# Refining a minibinder against ribosomal protein bS18

The target is small ribosomal subunit protein bS18 from Dictyoglomus turgidum, and the binder is a helical protein of 94 residues.

Target sequence: MSNEKASTKAPKFAYPSKKKYCIFCSEKIDYIDYKNVERLKRFMTEKGKIIPRRISGNCARHQRQLSTAIKRARYMALLPYVVK

Starting binder: SAEEQLIRMIAHVVHSGDLKVLNLLSHKGGGDLVNLIESMLRKYPELSEENRALLREAAAQFRKPDISSAGAMRALKALYRNLIIAAEIEDENQ

Predicted starting complex, target first:
């Protein structure tokens, strides 16, 4: 089908150029609420670490807000700290 | 990079349920998704046999020319979960 891994040629499928794949931007969320534990959990690993930006697709602004919200939720005992 | 954009699209679909992007990704980008999976299987021998099986199953689904939206979403979620696991492996290997 495609030799895209080894090729310097243009890919056979060109993805649409969208600047807003951040889910929080897409949903127009201005503030990430630390009490919305179910939403926060979607951005945490099984070990309780925060999913890095390169995987989550979040913009820098929302990633900072997410990190702050998760830290607050941990302090309020709504979420666990990192599990080893 | 093209891989970063692909991963960003995967994350978007998984978190939002955006069927338009799902259908675009699964029907036009299936080869790129298979290539990503095969790269992951090569790069992360630490992946469990269960996770490796889920990735192979996802690749098989993305190869299908008539993959359903439900099948595509299931496969994409399996891929996304393993991208998170791969990121944890990289972090632990620092």
């Amino acid at each position: 089908m495609s030799n895209e891994k080894a090729s310097t040629k243009a890919p056979k499928f060109a993805y649409p150029s969208k600047k807003k794949y951040c889910i929080f931007c897409s949903e127009k969320i201005d503030y990430i609420d630390y009490k919305n534990v179910e939403r926060l959990k979607r951005f945490m690993t099984e070990k309780g670490k925060i999913i890095p930006r390169r995987i989550s697709g979040n913009c820098a602004r929302h990633q900072r807000q997410l990190s702050t919200a998760i830290k607050r939720a941990r302090y309020m005992a709504l979420l666990p700290y990192v599990v080893k | 990079s093209a891989e970063e954009q692909l991963i960003r699209m995967i994350a978007h679909v998984v978190h939002s349920g955006d069927l338009k992007v799902l259908n675009l990704l699964s029907h036009k980008g299936g080869g790129d998704l298979v290539n990503l999976i095969e790269s992951m299987l090569r790069k992360y021998p630490e992946l469990s046999e269960e996770n490796r099986a889920l990735l192979r199953e996802a690749a098989a689904q993305f190869r299908k020319p008539d993959i359903s939206s439900a099948g595509a979403m299931r496969a994409l979620k399996a891929l996304y979960r393993n991208l998170i696991i791969a990121a944890e492996i990289e972090d632990e290997n620092q």

Binder helix 1 lies across target Tyr21, Phe43 and Ser56, while helix 2 meets target Phe13, Tyr15 and Pro16. Helix 4 sets hydrophobic side chains against target Ile51 and Ile55, with acidic ones facing target Lys47, Lys49 and Arg54.

All structures and binding effects here come from computer prediction, not from laboratory measurement. Each variant mutates the incumbent, the best binder so far, and is compared with it.

## 1. Position 28

The first variant has alanine in place of Lys28, which rests against target Phe13. Its predicted affinity trails the incumbent's by a wide margin. No reliable binding pose emerges. Lysine's long hydrocarbon stem can cover an aromatic ring, and alanine is probably too short to do so.

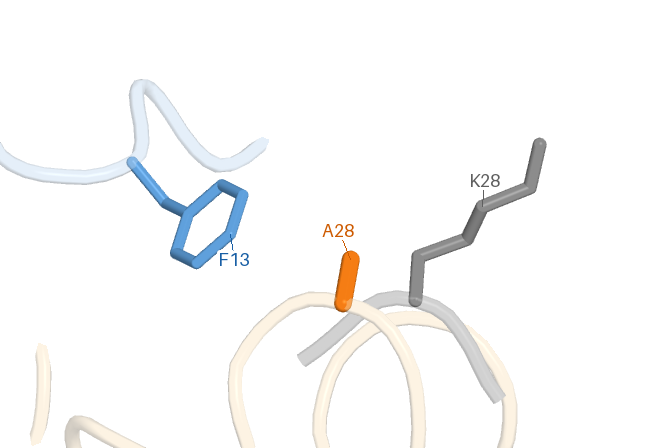
Alanine in place of Lys28 near target Phe13, with the old side chain gray, the new one orange and the target blue. Here and below, any dashes link polar atoms that lie close in one sampled model; some don't hold up in repeat predictions, and the text doesn't count them.

## 2. Positions 35 and 88

Leucine goes in place of Asn35, which has no consistent target contact, and tyrosine in place of Glu88, which hydrogen-bonds to target Thr45. The model expects binding to fall.

Leu35 also stays clear of the target. Tyr88 meets target Lys49 and Pro52 and hydrogen-bonds to the backbone of target Ile50, but the salt bridges from binder Asp91 and Glu92 disappear. The ring may disturb this charged edge, though neither mutation is tested alone.

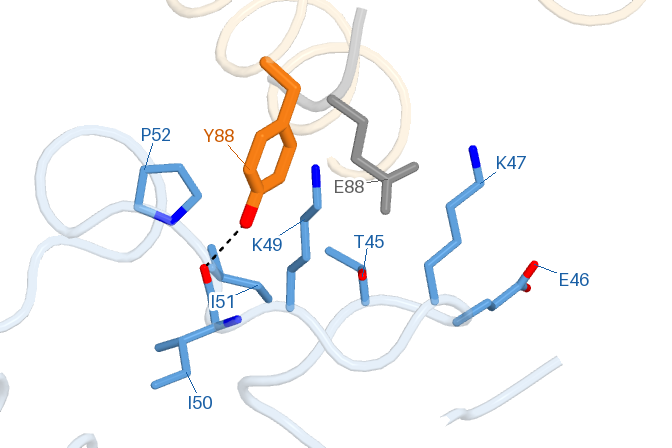
Tyrosine in place of Glu88, with target Thr45, Lys49, Ile50 and Pro52.

## 3. Position 8

Next is alanine in place of Arg8, which touches target Tyr21 and Gly57. With this mutation, predicted binding goes up.

Ala8 keeps the Tyr21 contact alone, and binder Leu24 lets go of target Pro16. Removing a bulky positive group beside a lysine-rich stretch of the target plausibly outweighs the lost contacts. This variant becomes the incumbent.

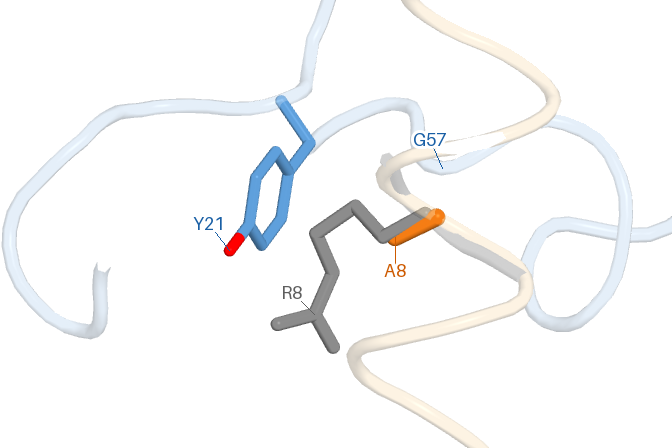
Alanine in place of Arg8, with target Tyr21 and Gly57.

## 4. Position 88

Arginine in place of Glu88 reverses the charge of the residue bonded to target Thr45. Against the incumbent, it sharply lowers predicted affinity.

Arg88 loses that hydrogen bond and sits close to target Lys47, another positive charge. Repulsion likely adds to the cost of the missing bond, which Tyr88 also gave up.

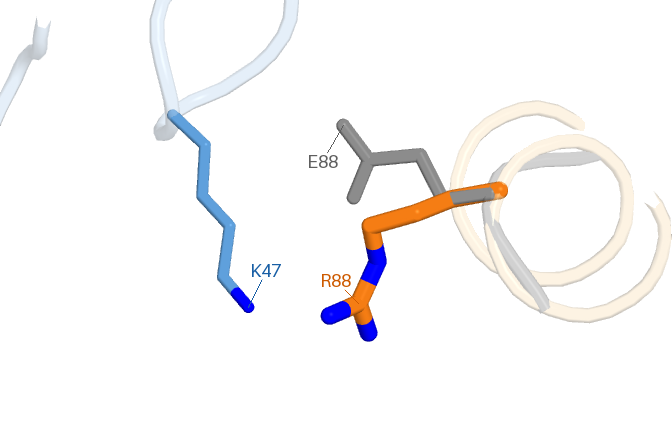
Arginine in place of Glu88, with target Lys47.

## 5. Positions 32 and 80

This variant has tyrosine in place of Asp32, which hydrogen-bonds to target Tyr15, and isoleucine in place of Tyr80, which leans on target Ile55. Its computed affinity falls far short of the incumbent's.

The model cannot place the binder with confidence. Separate parts of the interface change at once, so either mutation could be responsible.

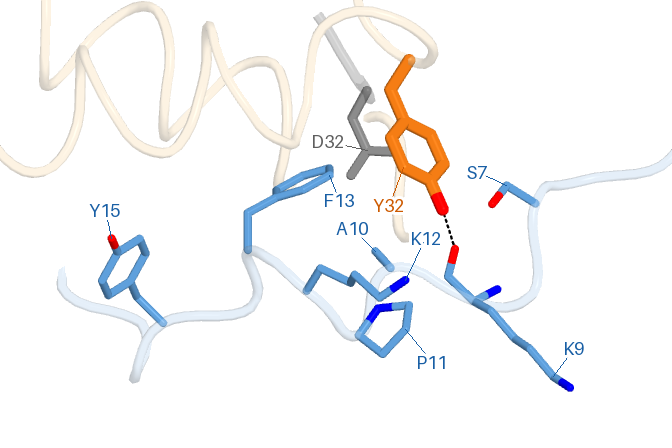
Tyrosine in place of Asp32, with target Lys12, Phe13 and Tyr15.

## 6. Position 83

Here tyrosine goes in place of Leu83, another neighbor of target Ile55. The model expects binding to drop steeply.

It finds no dependable pose. Leucine suits an aliphatic partner, whereas a longer, rigid ring with a polar tip probably does not fit the space.

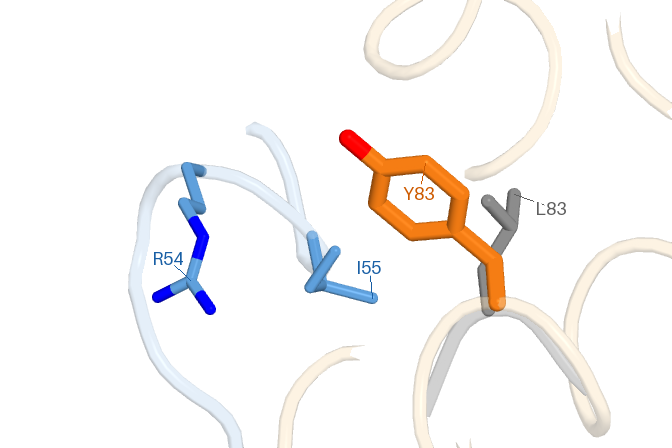
Tyrosine in place of Leu83, with target Arg54 and Ile55.

## 7. Positions 24 and 25

Glutamate goes in place of Leu24, which touches target Phe13, and tyrosine in place of Leu25, which only grazes target Phe13 and Tyr15. For this pair, predicted binding goes up.

Neither new residue holds a lasting target contact. Binder Leu6 and Met9 leave target Tyr15, and Met9 also leaves Phe13, while binder His12 gains target Ile23 and binder Val21 gains target Tyr21. The binder may settle better around the target's Tyr21 and Ile23, but the credit cannot be divided. Both mutations join Ala8 in the new incumbent.

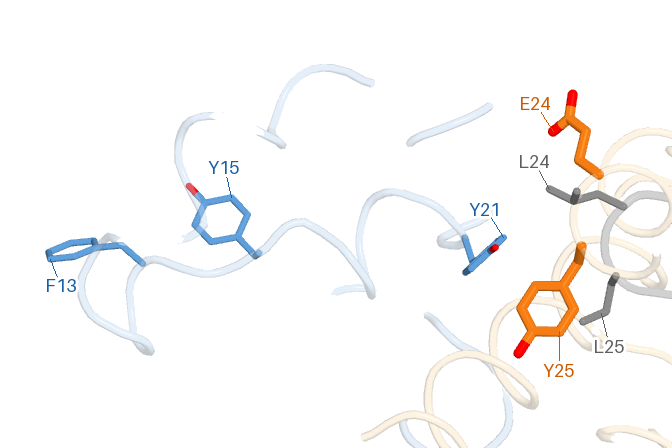
Glutamate and tyrosine in place of Leu24 and Leu25, with target Phe13, Tyr15 and Tyr21.

## 8. Positions 25 and 84

Lysine goes in place of both Tyr25, which has no regular target partner, and Ile84, which lies against target Thr45 and Ile51. Relative to the incumbent, the pair greatly lowers predicted affinity.

No convincing pose results. Putting charge into a hydrophobic contact is a plausible cause, as is adding positive charge against a basic target.

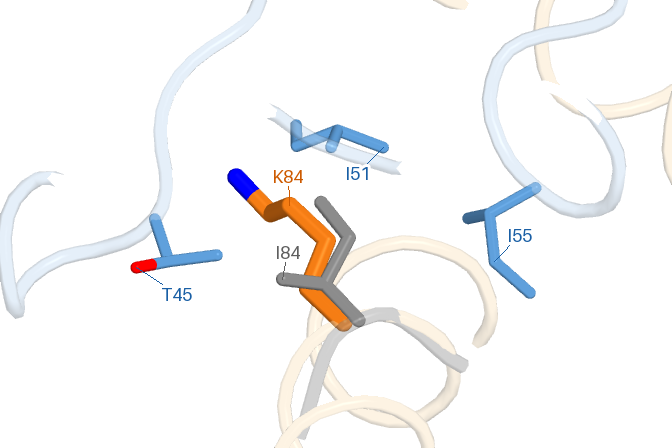
Lysine in place of Ile84, with target Thr45, Ile51 and Ile55.

## 9. Positions 12 and 25

Tyrosine goes in place of His12, which touches target Tyr21 and Ile23 and hydrogen-bonds to the former's backbone. Leucine returns in place of Tyr25, which sits off the interface. The predicted affinity trails the incumbent's.

Tyr12 keeps the packing but loses the hydrogen bond. Leu25 reaches target Phe13, and binder Val21 leaves target Tyr21. Either the missing bond or the drift back toward Phe13 could explain the decline.

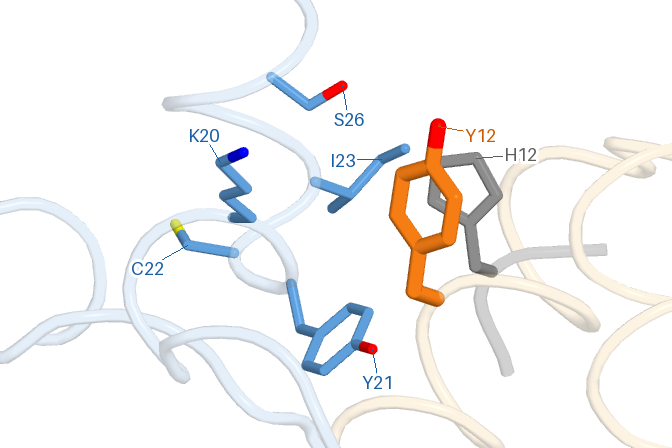
Tyrosine in place of His12, with target Tyr21 and Ile23.

## 10. Positions 7 and 81

This variant has tyrosine in place of Ile7, which contacts target Ile55, and phenylalanine in place of Arg81, which forms a salt bridge with target Glu46. The model expects binding to weaken.

Tyr7 keeps Ile55 and adds target Arg54, while Phe81 merely brushes Glu46. The lost charge pair is a reasonable suspect, although the ring at position 7 may contribute.

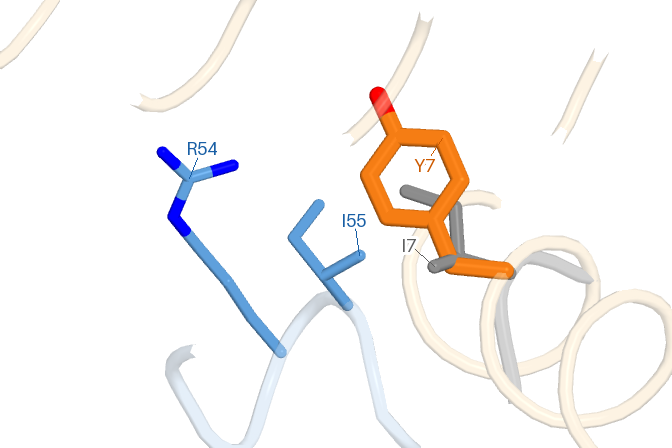
Tyrosine in place of Ile7, with target Arg54 and Ile55.

## 11. Positions 8 and 25

Serine goes in place of Ala8, which touches target Tyr21, and leucine in place of the noncontacting Tyr25. Predicted binding goes down sharply.

Ser8 still touches Tyr21 and Leu25 meets target Phe13, but binder His12 loses target Ile23 and binder Val21 loses target Tyr21. Both variants that restore Leu25 lose that last contact, hinting that Tyr25 helps indirectly. Serine's polar hydroxyl may carry its own cost.

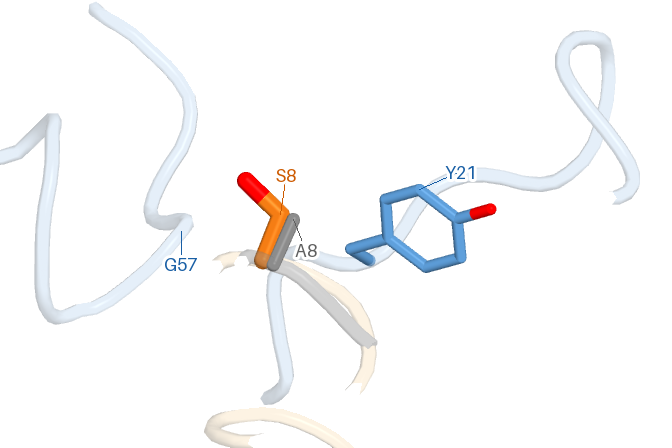
Serine in place of Ala8, with target Tyr21 and Gly57.

## 12. Position 8

Arginine in place of Ala8 restores the original residue beside target Tyr21. With the incumbent as the baseline, it lowers predicted affinity.

Arg8 adds contacts with target Gly57 and Lys18, bringing like charges together. This single reversal supports the inference that bulk and positive charge are unwelcome here.

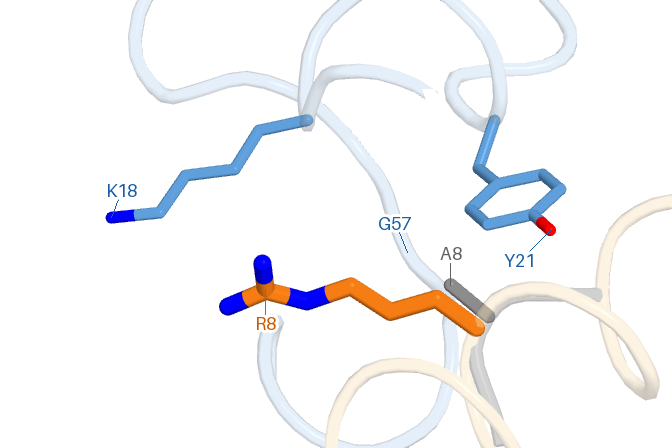
Arginine in place of Ala8, with target Lys18, Tyr21 and Gly57.

## 13. Positions 8 and 9

Methionine goes in place of Ala8 and phenylalanine in place of Met9, both of which touch target Tyr21. The modelled affinity lies far below the incumbent's.

Met8 spans target Tyr21 and Gly57, while Phe9 turns to target Phe13 and Tyr15. The binder shifts, and its Val21 and Leu83 lose target Tyr21 and Ile55, respectively. The combined bulk seems to unseat it.

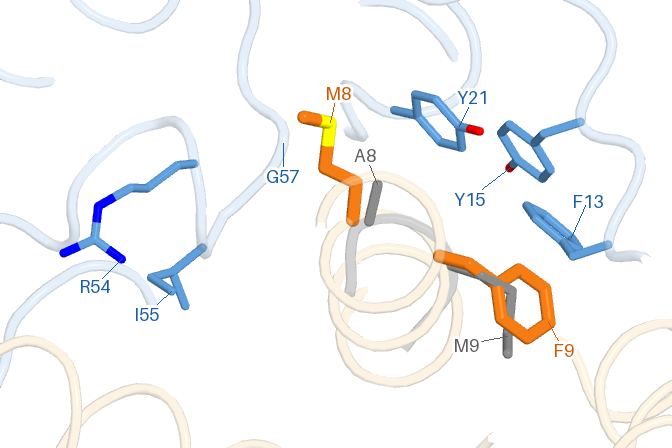
Methionine and phenylalanine in place of Ala8 and Met9, with target Phe13, Tyr15, Tyr21 and Gly57.

## 14. Positions 11 and 87

Leucine goes in place of Ala11, which sits against target Ser56, and valine in place of Ala87, which sits against target Ile55. The model expects binding to fall a long way.

The binder's placement becomes uncertain. Alanine lets a helix approach closely, and at least one of these sites probably lacks room for a branched side chain.

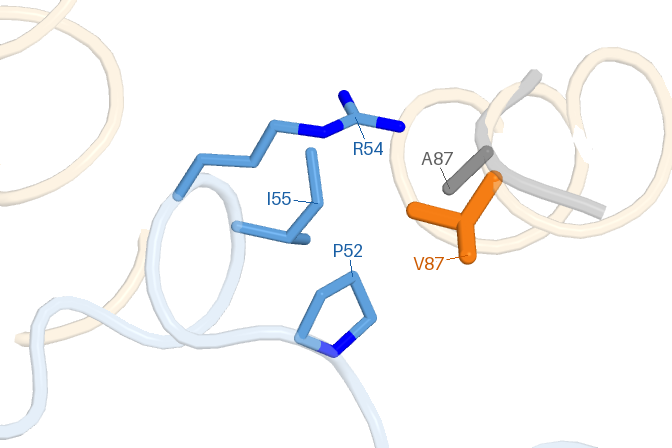
Valine in place of Ala87, with target Pro52, Arg54 and Ile55.

## 15. Positions 11 and 87

At the same sites, facing target Ser56 and Ile55, histidine goes in place of Ala11 and tyrosine in place of Ala87. Predicted binding goes down substantially.

His11 hydrogen-bonds to the backbone of target Arg42, and Tyr87 spreads over target Thr45, Pro52 and Ile55. However, the binder moves, and its His15 loses target Ile23 and Phe43. The larger residues appear to make their contacts at the expense of the overall fit.

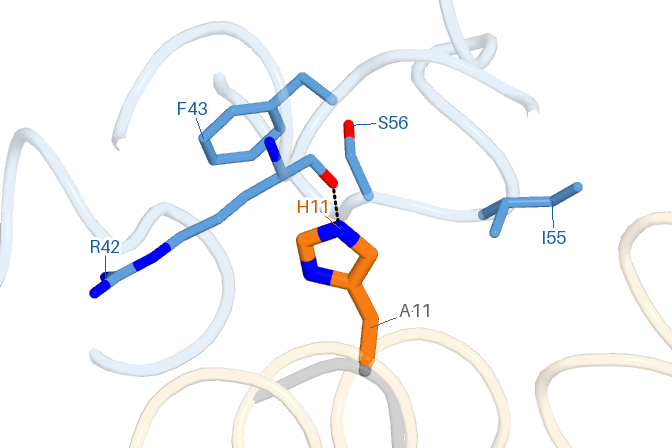
Histidine in place of Ala11, with target Arg42, Phe43, Ile55 and Ser56.

## 16. Position 8

This variant has phenylalanine in place of Ala8, next to target Tyr21. Compared with the incumbent, it lowers predicted affinity.

Phe8 touches target Lys18, Tyr21, Arg54 and Gly57, and binder Asp91 gains a salt bridge to Arg54. Yet binder Met9, His12 and Val21 all stop packing against target Tyr21. Since phenylalanine is uncharged, size alone seems enough to hurt here.

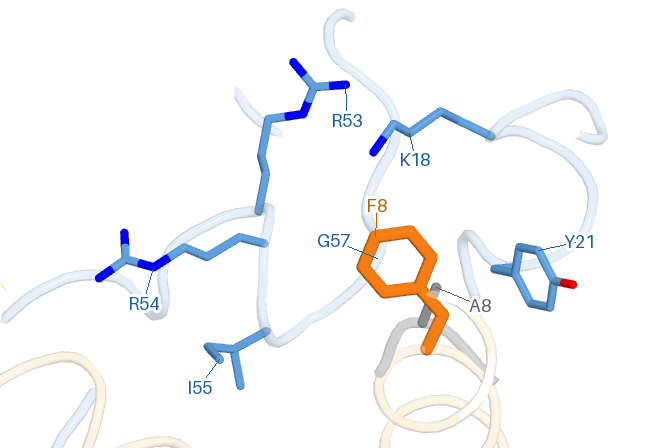
Phenylalanine in place of Ala8, with target Lys18, Tyr21, Arg54 and Gly57.

## The final design

The best design is variant 7, with alanine in place of Arg8, glutamate in place of Leu24 and tyrosine in place of Leu25. It is predicted to bind far better than the starting design, with a confidently modelled interface.

Final binder: SAEEQLIAMIAHVVHSGDLKVLNEYSHKGGGDLVNLIESMLRKYPELSEENRALLREAAAQFRKPDISSAGAMRALKALYRNLIIAAEIEDENQ

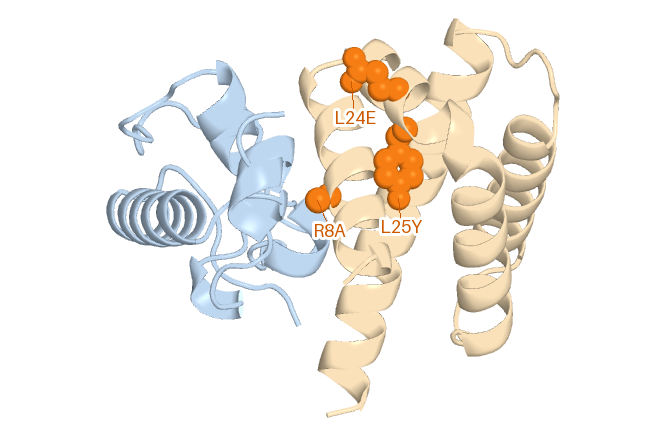
The final complex, with the target pale blue, the binder pale orange and the side chains that differ from the start as orange spheres.

## What this target wants

The predictions favor a close fit around target Tyr21 and Ile55. Binder Ala8, Met9, His12 and Val21 surround the tyrosine, with His12 bonded to its backbone, and binder His15 covers target Ile23, Arg42 and Phe43. Binder Ile7, Tyr80, Leu83 and Ala87 cover the isoleucine, while binder Ile84 meets target Thr45 and Ile51. Position 8 does best with alanine, and the paired mutations suggest keeping 11 and 87 small too.

At the edge, the predictions favor polar complementarity: binder Glu88 with target Thr45, Asp91 with target Lys49, Glu92 with target Lys47 and Arg81 with target Glu46. Contact with target Phe13 and Tyr15 fades from the final design, although shortening binder Lys28 is costly in the starting one.

They disfavor positive charge near the target's lysines, tyrosine at binder position 83, and large side chains that win contacts for themselves while displacing their neighbors.